Mutations in a nanobody designed against a Legionella spiritensis coiled-coil protein

The target is a coiled-coil protein from Legionella spiritensis, possibly a single domain of it.

Target sequence: MGMGDIDELKDQQNEWDQVINKTEKLKEETLKTMLRLRKEISSLSQLKKKFPESRKIDDRMIECDKLLEDSTEILNDINKKLPEFQKQKEALEPFIKKYSESTESQPDSLKP

Starting nanobody, numbered sequentially along the chain: EVQLVESGGGLVQAGGSLRLSCVASGIDVELTPMAWYRQPPGNERDWVATILASITRYADSVKGRFTVSRDNAKNTLYLQMNSLEPEDTATYYCWDASRSIWGQGTLVTVSS

Backbone model:
């Protein structure tokens, strides 16, 4: 394992960091959207009491429900994938540590 | 702060095509649930399309004619409109679903 090999491992770790960070940010944005949609549905339900035959209120409630369903699907996917991404990143740590220690005092290429 | 700026509207003949742009600042379009709405003259805003991560949805009236997409490098959301009809005449708005922030709109006029 040469000097270029540890740089490749660090690059892979950085790529996982970027994927994890983007995924966490998408989770935050999705949760914000879900909260706003639930609040809007609640407001529309109150407004429906005043205008019970309004197709515009009904149509908007349907739109909100569809967006909420899509948001839930995305959130479920994130919750499945995020732990796997973190596992992939963490799997690189022992190799990076071992190579760094071997390069400084006992190069790894001399041991196997 | 979040700002959304639509552009690309104009006068087009029926059957024509037009691409609208929504340049965003203060958010990442890649990571933010976003939508296109339109307001026909003298009418309320109607939903057109939504993009949420990998999920896209379209109103029945525009399915197969309109396509939403992103350019993450330019932080821009697009609406490609094909086979335009006079009924598509409206001011088009992009929308950040997580913050409920609207752009200023861009006018599309479809003539016969």

All structures and effects on binding described here are computed predictions, not experimental measurements.

The first candidate carries S98A in CDR3 and is predicted to outperform the starting design. The binder's serine forms a hydrogen bond with target E29, which alanine gives up while keeping the contact with K32 and the backbone hydrogen bond to T33. Binder T50 also draws back from target L67. A small nonpolar side chain may fit this spot better, although the contacts alone do not explain the gain. This candidate becomes the working design.

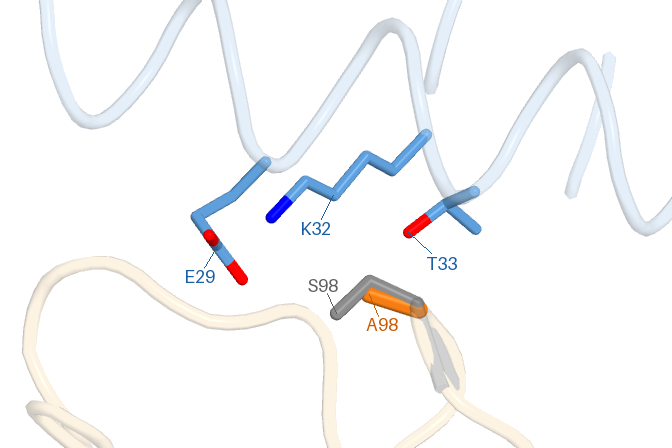
S98A near target E29, K32 and T33, with the old side chain in gray, the new one in orange and target residues in blue. Throughout, dashed lines are the polar contacts of just the one model drawn; the text goes by what most predictions agree on, which may be fewer bonds.

Pairing A53T in CDR2 with A97E in CDR3 is predicted to destabilize binding severely. In the working design, A53 rests against target L26 and I74, and the backbone of A97 bonds to target R36. The candidate cannot be placed reliably on the target. Either alanine may occupy a space too tight for a larger, more polar residue, and neither mutation is kept.

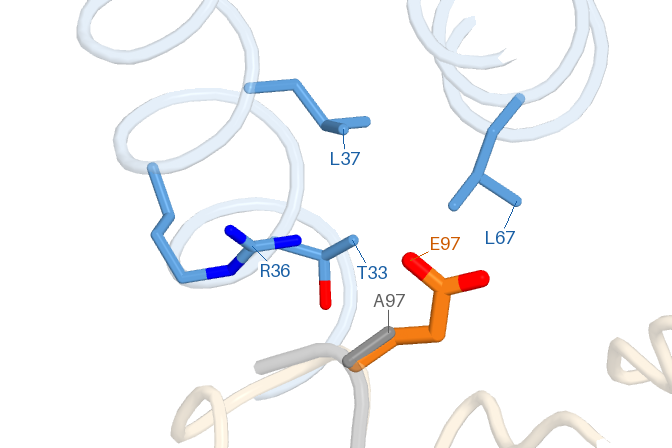
A97E, laid onto the earlier design's pose, near target T33, R36, L37 and L67.

For L31F in CDR1, computed binding is essentially unaltered. The leucine lies against target K22 and K25, and the larger phenylalanine also reaches L26. Binder A98 meanwhile loses its backbone hydrogen bond to target T33, which may offset the added nonpolar contact. The working design stays as it is.

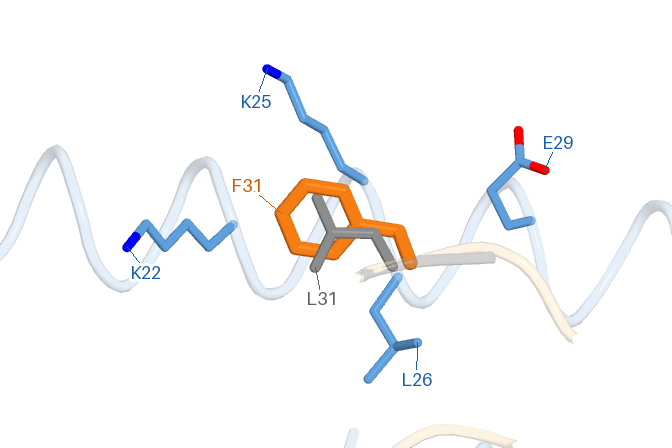
L31F near target K22, K25, L26 and E29.

With S100D in CDR3, the binder is expected to bind about as well as the working design. Both serine and aspartate touch target R36, but the new negative charge forms no salt bridge with it. The bond from binder A98 to target T33 is again lost, and the mutation is not adopted.

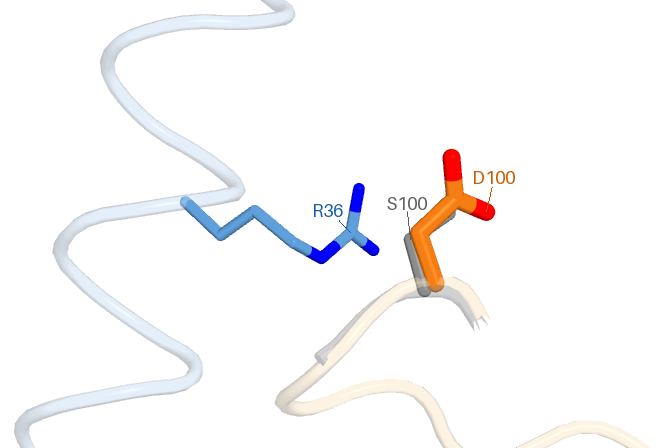
S100D beside target R36.

The candidate with E30Q in CDR1 is predicted to underperform the working design. The binder's glutamate forms a salt bridge with target K22, whereas glutamine only grazes that lysine. Because the side chains are similar in size, the missing charge is the likely cause. E30 is retained.

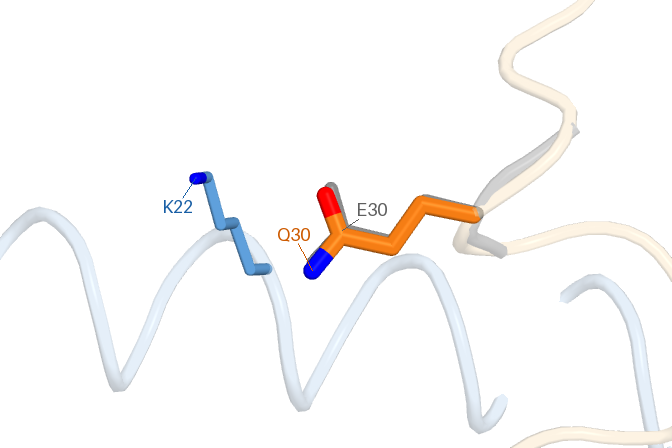
E30Q beside target K22.

Combining L31I in CDR1 with R99H in CDR3 is strongly destabilizing for modelled binding. Binder L31 normally meets target K22 and K25, while R99 forms a salt bridge with target E29 despite the nearby positive K32. No dependable bound arrangement emerges. The shorter, mostly uncharged histidine is unlikely to preserve that bridge, but the branched isoleucine may also contribute. Both are discarded.

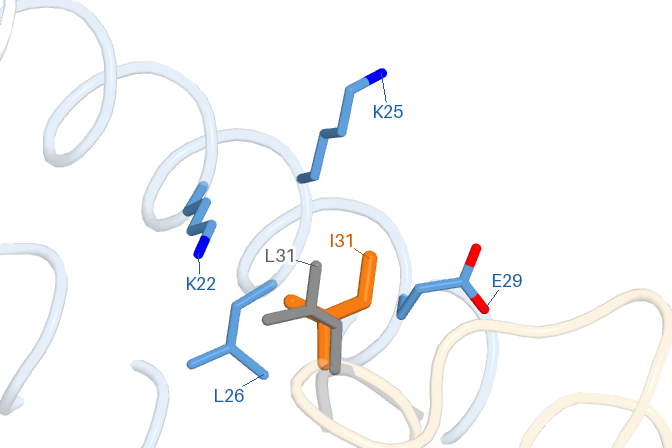
L31I near target K22, K25, L26 and E29.

For R57K in CDR2, computed binding is much weaker. The arginine forms a salt bridge with target D70 and lies along K66, despite their shared charge. Lysine keeps the bridge but loses the K66 contact, and binder E30 gains contact with target K22. Positive charge alone appears insufficient, so arginine's reach and broad, flat tip may matter. R57 stays.

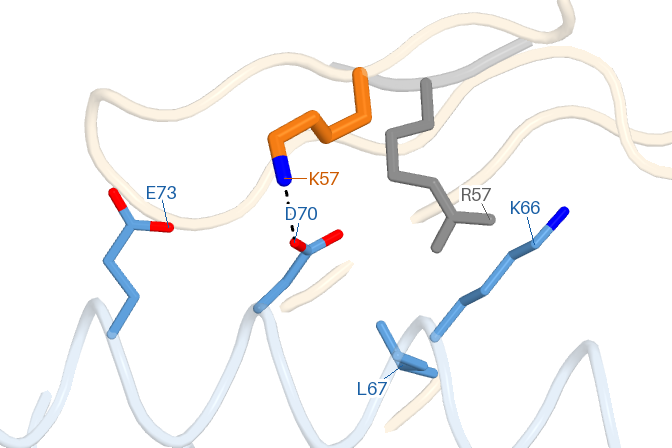
R57K near target K66, L67, D70 and E73.

With T50I in CDR2, the binder is expected to bind less well. Threonine only brushes target L67, and isoleucine makes fuller contact, but binder A98 loses its backbone bond to target T33. Other candidates lose that bond without penalty, so the contacts do not fully explain the decline. The mutation is dropped.

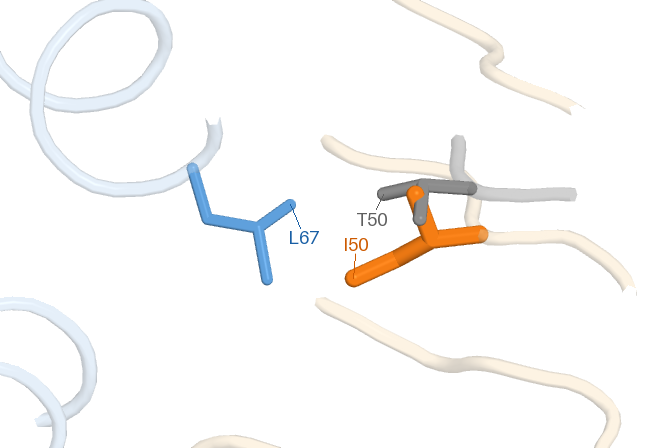
T50I beside target L67.

The candidate carrying A98L in CDR3 is predicted to fall far short of the working design. Alanine sits against target K32 with its backbone bonded to T33, whereas the leucine version has no trustworthy docking position. Together with the serine result, this suggests a close approach to the helix that leaves room for only a small side chain. A98 is kept.

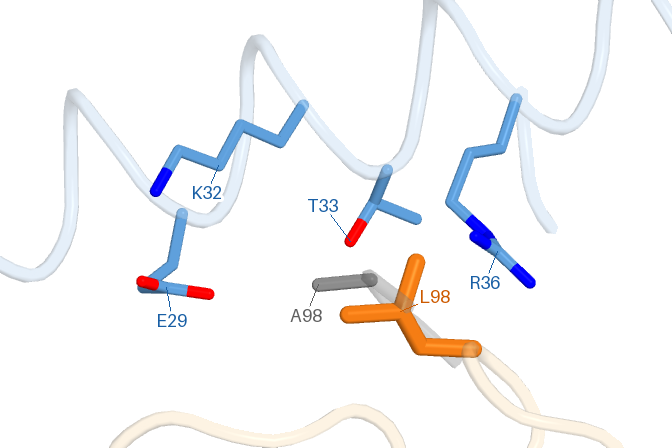
A98L near target E29, K32, T33 and R36.

The CDR3 pair A97Y and S100R is predicted to be highly unfavorable for binding. Y97 reaches target T33 and L67 but lacks alanine's backbone bond to R36. R100 touches R36 as serine does, but brings a like charge close to it. Binder T50 gains contact with L67, while W95 leaves R36 and A98 loses its bond to T33. Crowding and repulsion may both disturb the loop, and the pair is rejected.

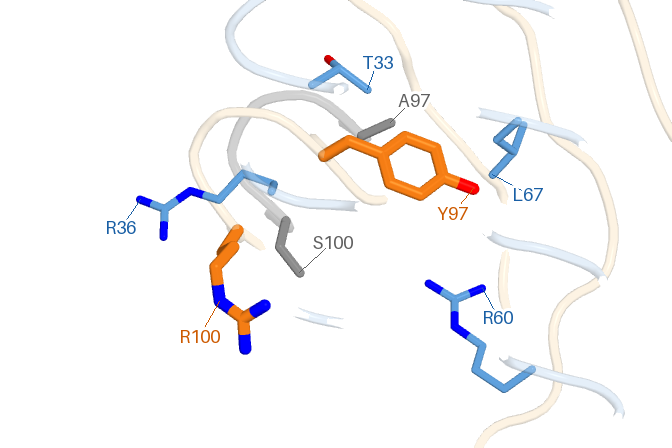
A97Y and S100R near target T33, R36, R60 and L67.

For L31S in CDR1 with R57Y in CDR2, computed binding is far weaker. The complex is too uncertain to assign new contacts. Serine offers little of the nonpolar surface that leucine presents to target K22 and K25, and tyrosine cannot replace arginine's salt bridge to D70. Either loss could account for the result, and neither mutation is retained.

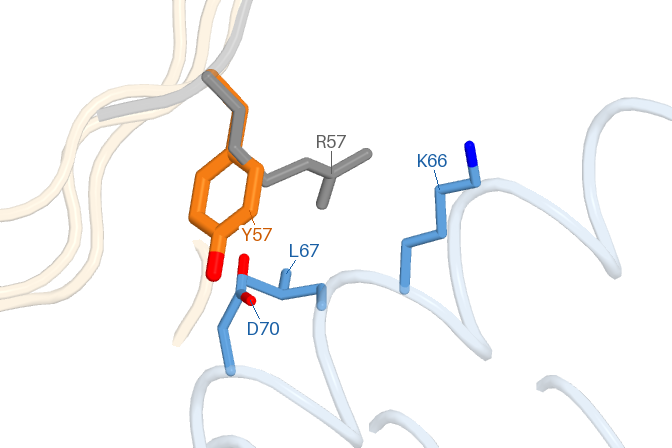
R57Y, laid onto the earlier design's pose, near target K66, L67 and D70.

With T50V in CDR2 and W95D in CDR3, the binder is expected to bind worse. V50 only skims target D70 and, like threonine, L67. Replacing W95 removes its contacts with target R36 and L67 and puts a negative charge near E63, a plausible but unisolated cause. The binder shifts: L31 moves from target K22 toward L26 and E29, P33 leaves E29, and the backbone of A97 replaces Y37 in bonding to target R60. The working design is unchanged.

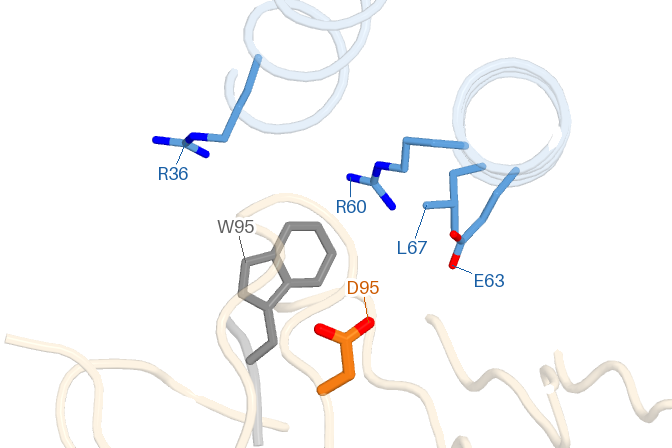
W95D near target R36, R60, E63 and L67.

The candidate with R57M in CDR2 and A97V in CDR3 is predicted to underperform by a wide margin. Its position on the target is unresolved. Methionine lacks the charge that pairs R57 with target D70, and a branched valine may crowd the place where the A97 backbone bonds to target R36. The effects cannot be separated, and both mutations are set aside.

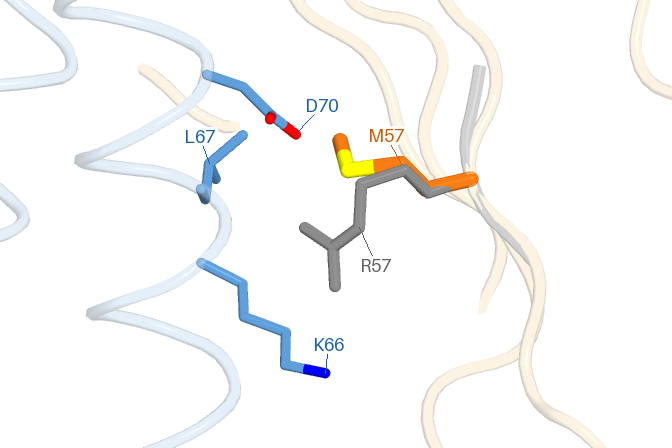
R57M, laid onto the earlier design's pose, near target K66, L67 and D70.

Introducing T32K in CDR1 with S100Y in CDR3 sharply destabilizes modelled binding. Binder T32 lightly touches target E29, and S100 lies against target R36. Lysine could in principle pair with E29, but no credible complex is obtained. One or both of the larger side chains may not fit, and neither is carried forward.

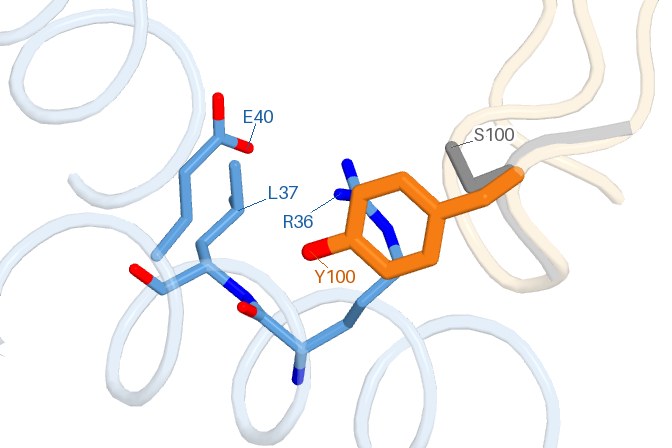
S100Y, laid onto the earlier design's pose, near target R36, L37 and E40.

For L31D in CDR1 with A98W in CDR3, computed binding is much weaker. The model gives no reliable placement. Aspartate could complement target K22 and K25 in charge but removes leucine's nonpolar contact with them. Tryptophan is even larger than the leucine tried at position 98, so crowding at target K32 and T33 is likely. The pair is discarded.

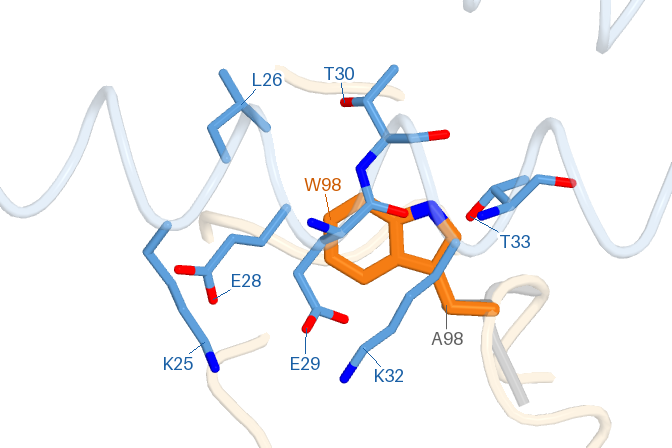
A98W, laid onto the earlier design's pose, near target E29, T30, K32 and T33.

With L52Q in CDR2 and S100D in CDR3, the binder is expected to bind about the same. Leucine contacts target D70, S71 and I74; glutamine keeps I74, leaves D70 and forms a hydrogen bond to S71. D100 stays against target R36. Binder E30, L31 and Y37 add interactions with target K22, L26 and E63, respectively, while P33 loses E29 and A98 its bond to T33. As S100D alone is neutral, position 52 appears to tolerate glutamine. Neither mutation is adopted.

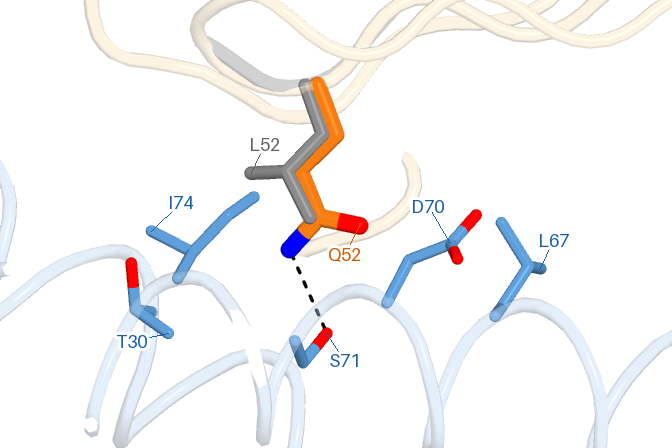
L52Q near target L67, D70, S71 and I74.

The candidate with P33D in CDR1 and R99Q in CDR3 is predicted to perform far below the working design. No convincing bound structure results. Binder P33 lies against target E29 and T33, so aspartate would bring a negative charge toward E29 just as glutamine removes the R99 salt bridge to it. Both changes plausibly work against this acidic site, and both are dropped.

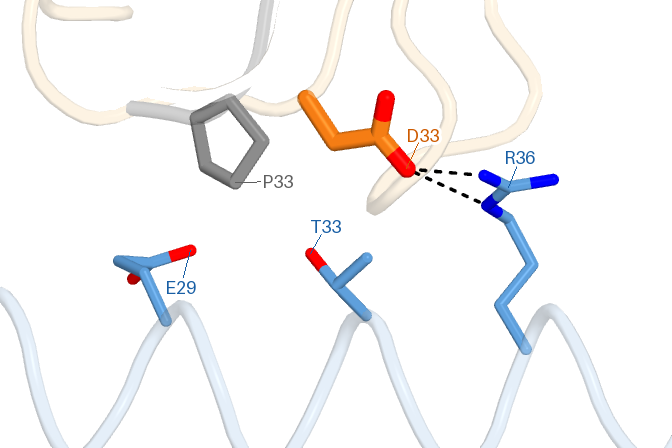
P33D near target E29, T33 and R36.

The CDR1 pair L31F and T32V is predicted to stabilize binding. F31 adds target L26 to leucine's contacts with K22 and K25, and V32 settles against E29, which threonine only grazes. Binder A98 trades its backbone bond to target T33 for close contact. Since L31F alone is neutral, the gain probably depends on the nonpolar valine, by itself or together with F31. This candidate becomes the working design.

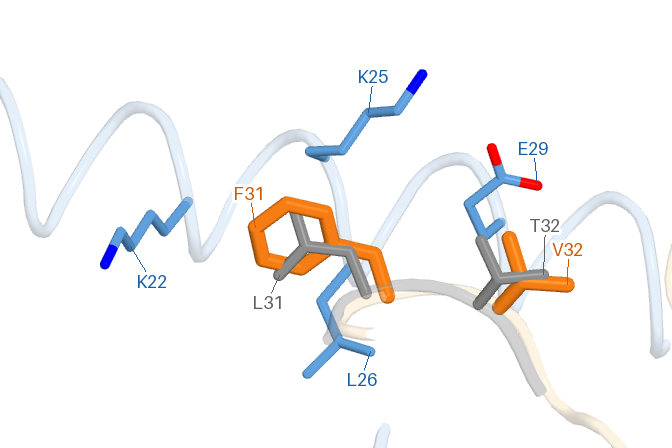
L31F and T32V near target K22, K25, L26 and E29.

For P33L in CDR1 with S100D in CDR3, computed binding is tighter. Proline here contacts only target T33, whereas leucine also reaches the hydrophobic L67. D100 preserves serine's contact with target R36. Binder Y37, T50 and I55 gain contact with target E63, L67 and E73, respectively, while L52 leaves D70 and W95 leaves R36. The earlier neutrality of S100D points to leucine as the likelier contributor, although it is not tested alone. Both mutations are kept.

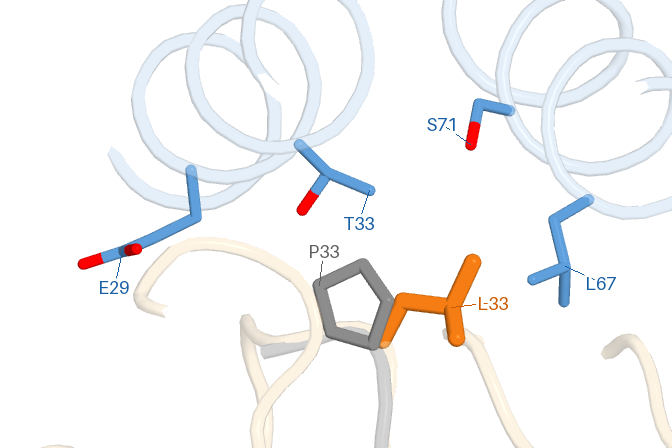
P33L near target E29, T33, L67 and S71.

This last working design is the best overall. It carries L31F, T32V, P33L, S98A and S100D, has a confidently modelled interface, and is predicted to bind far better than the starting nanobody.

Final sequence: EVQLVESGGGLVQAGGSLRLSCVASGIDVEFVLMAWYRQPPGNERDWVATILASITRYADSVKGRFTVSRDNAKNTLYLQMNSLEPEDTATYYCWDAARDIWGQGTLVTVSS

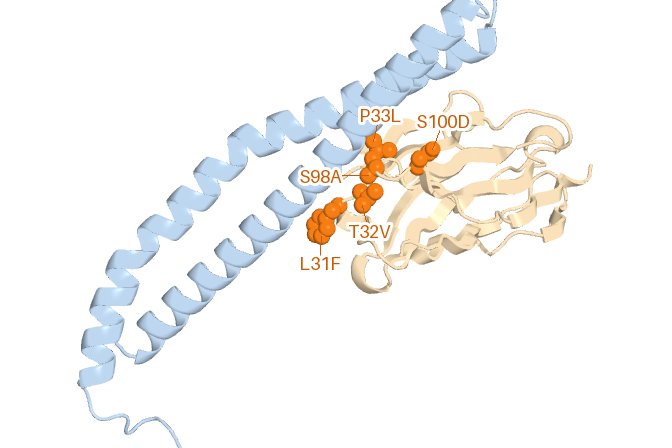
The final complex, with the target in pale blue, the binder in pale orange and side chains that differ from the start as orange spheres.

Against this helical surface, the predictions favor nonpolar contacts flanked by specific charge pairs. In CDR1, they favor F31 across target K22, K25, L26 and E29, V32 against E29, and L33 spanning T33 and L67. Binder T50 and W95 also meet target L67, while L52, A53 and I55 gather around I74. The preferred charges are glutamate at binder position 30 for target K22 and arginine at 57 for D70. R99 also pairs with target E29, although it is never mutated alone. In the framework, binder E44 pairs with target K56, Y37 bonds to R60 and E63, and W47 contacts E63; none of these is varied.

The predictions also favor a compact CDR3, with alanine at 98 and probably at 97, whose backbones bond to target T33 and R36. Position 100 accepts serine or aspartate, and position 52 appears to accept leucine or glutamine. Single mutations argue against bulk at 98, isoleucine at 50, loss of charge at 30 and lysine at 57. Paired mutations suggest, less firmly, avoiding larger residues at 97, positive charge near target R36 and negative charge near target E29 or E63.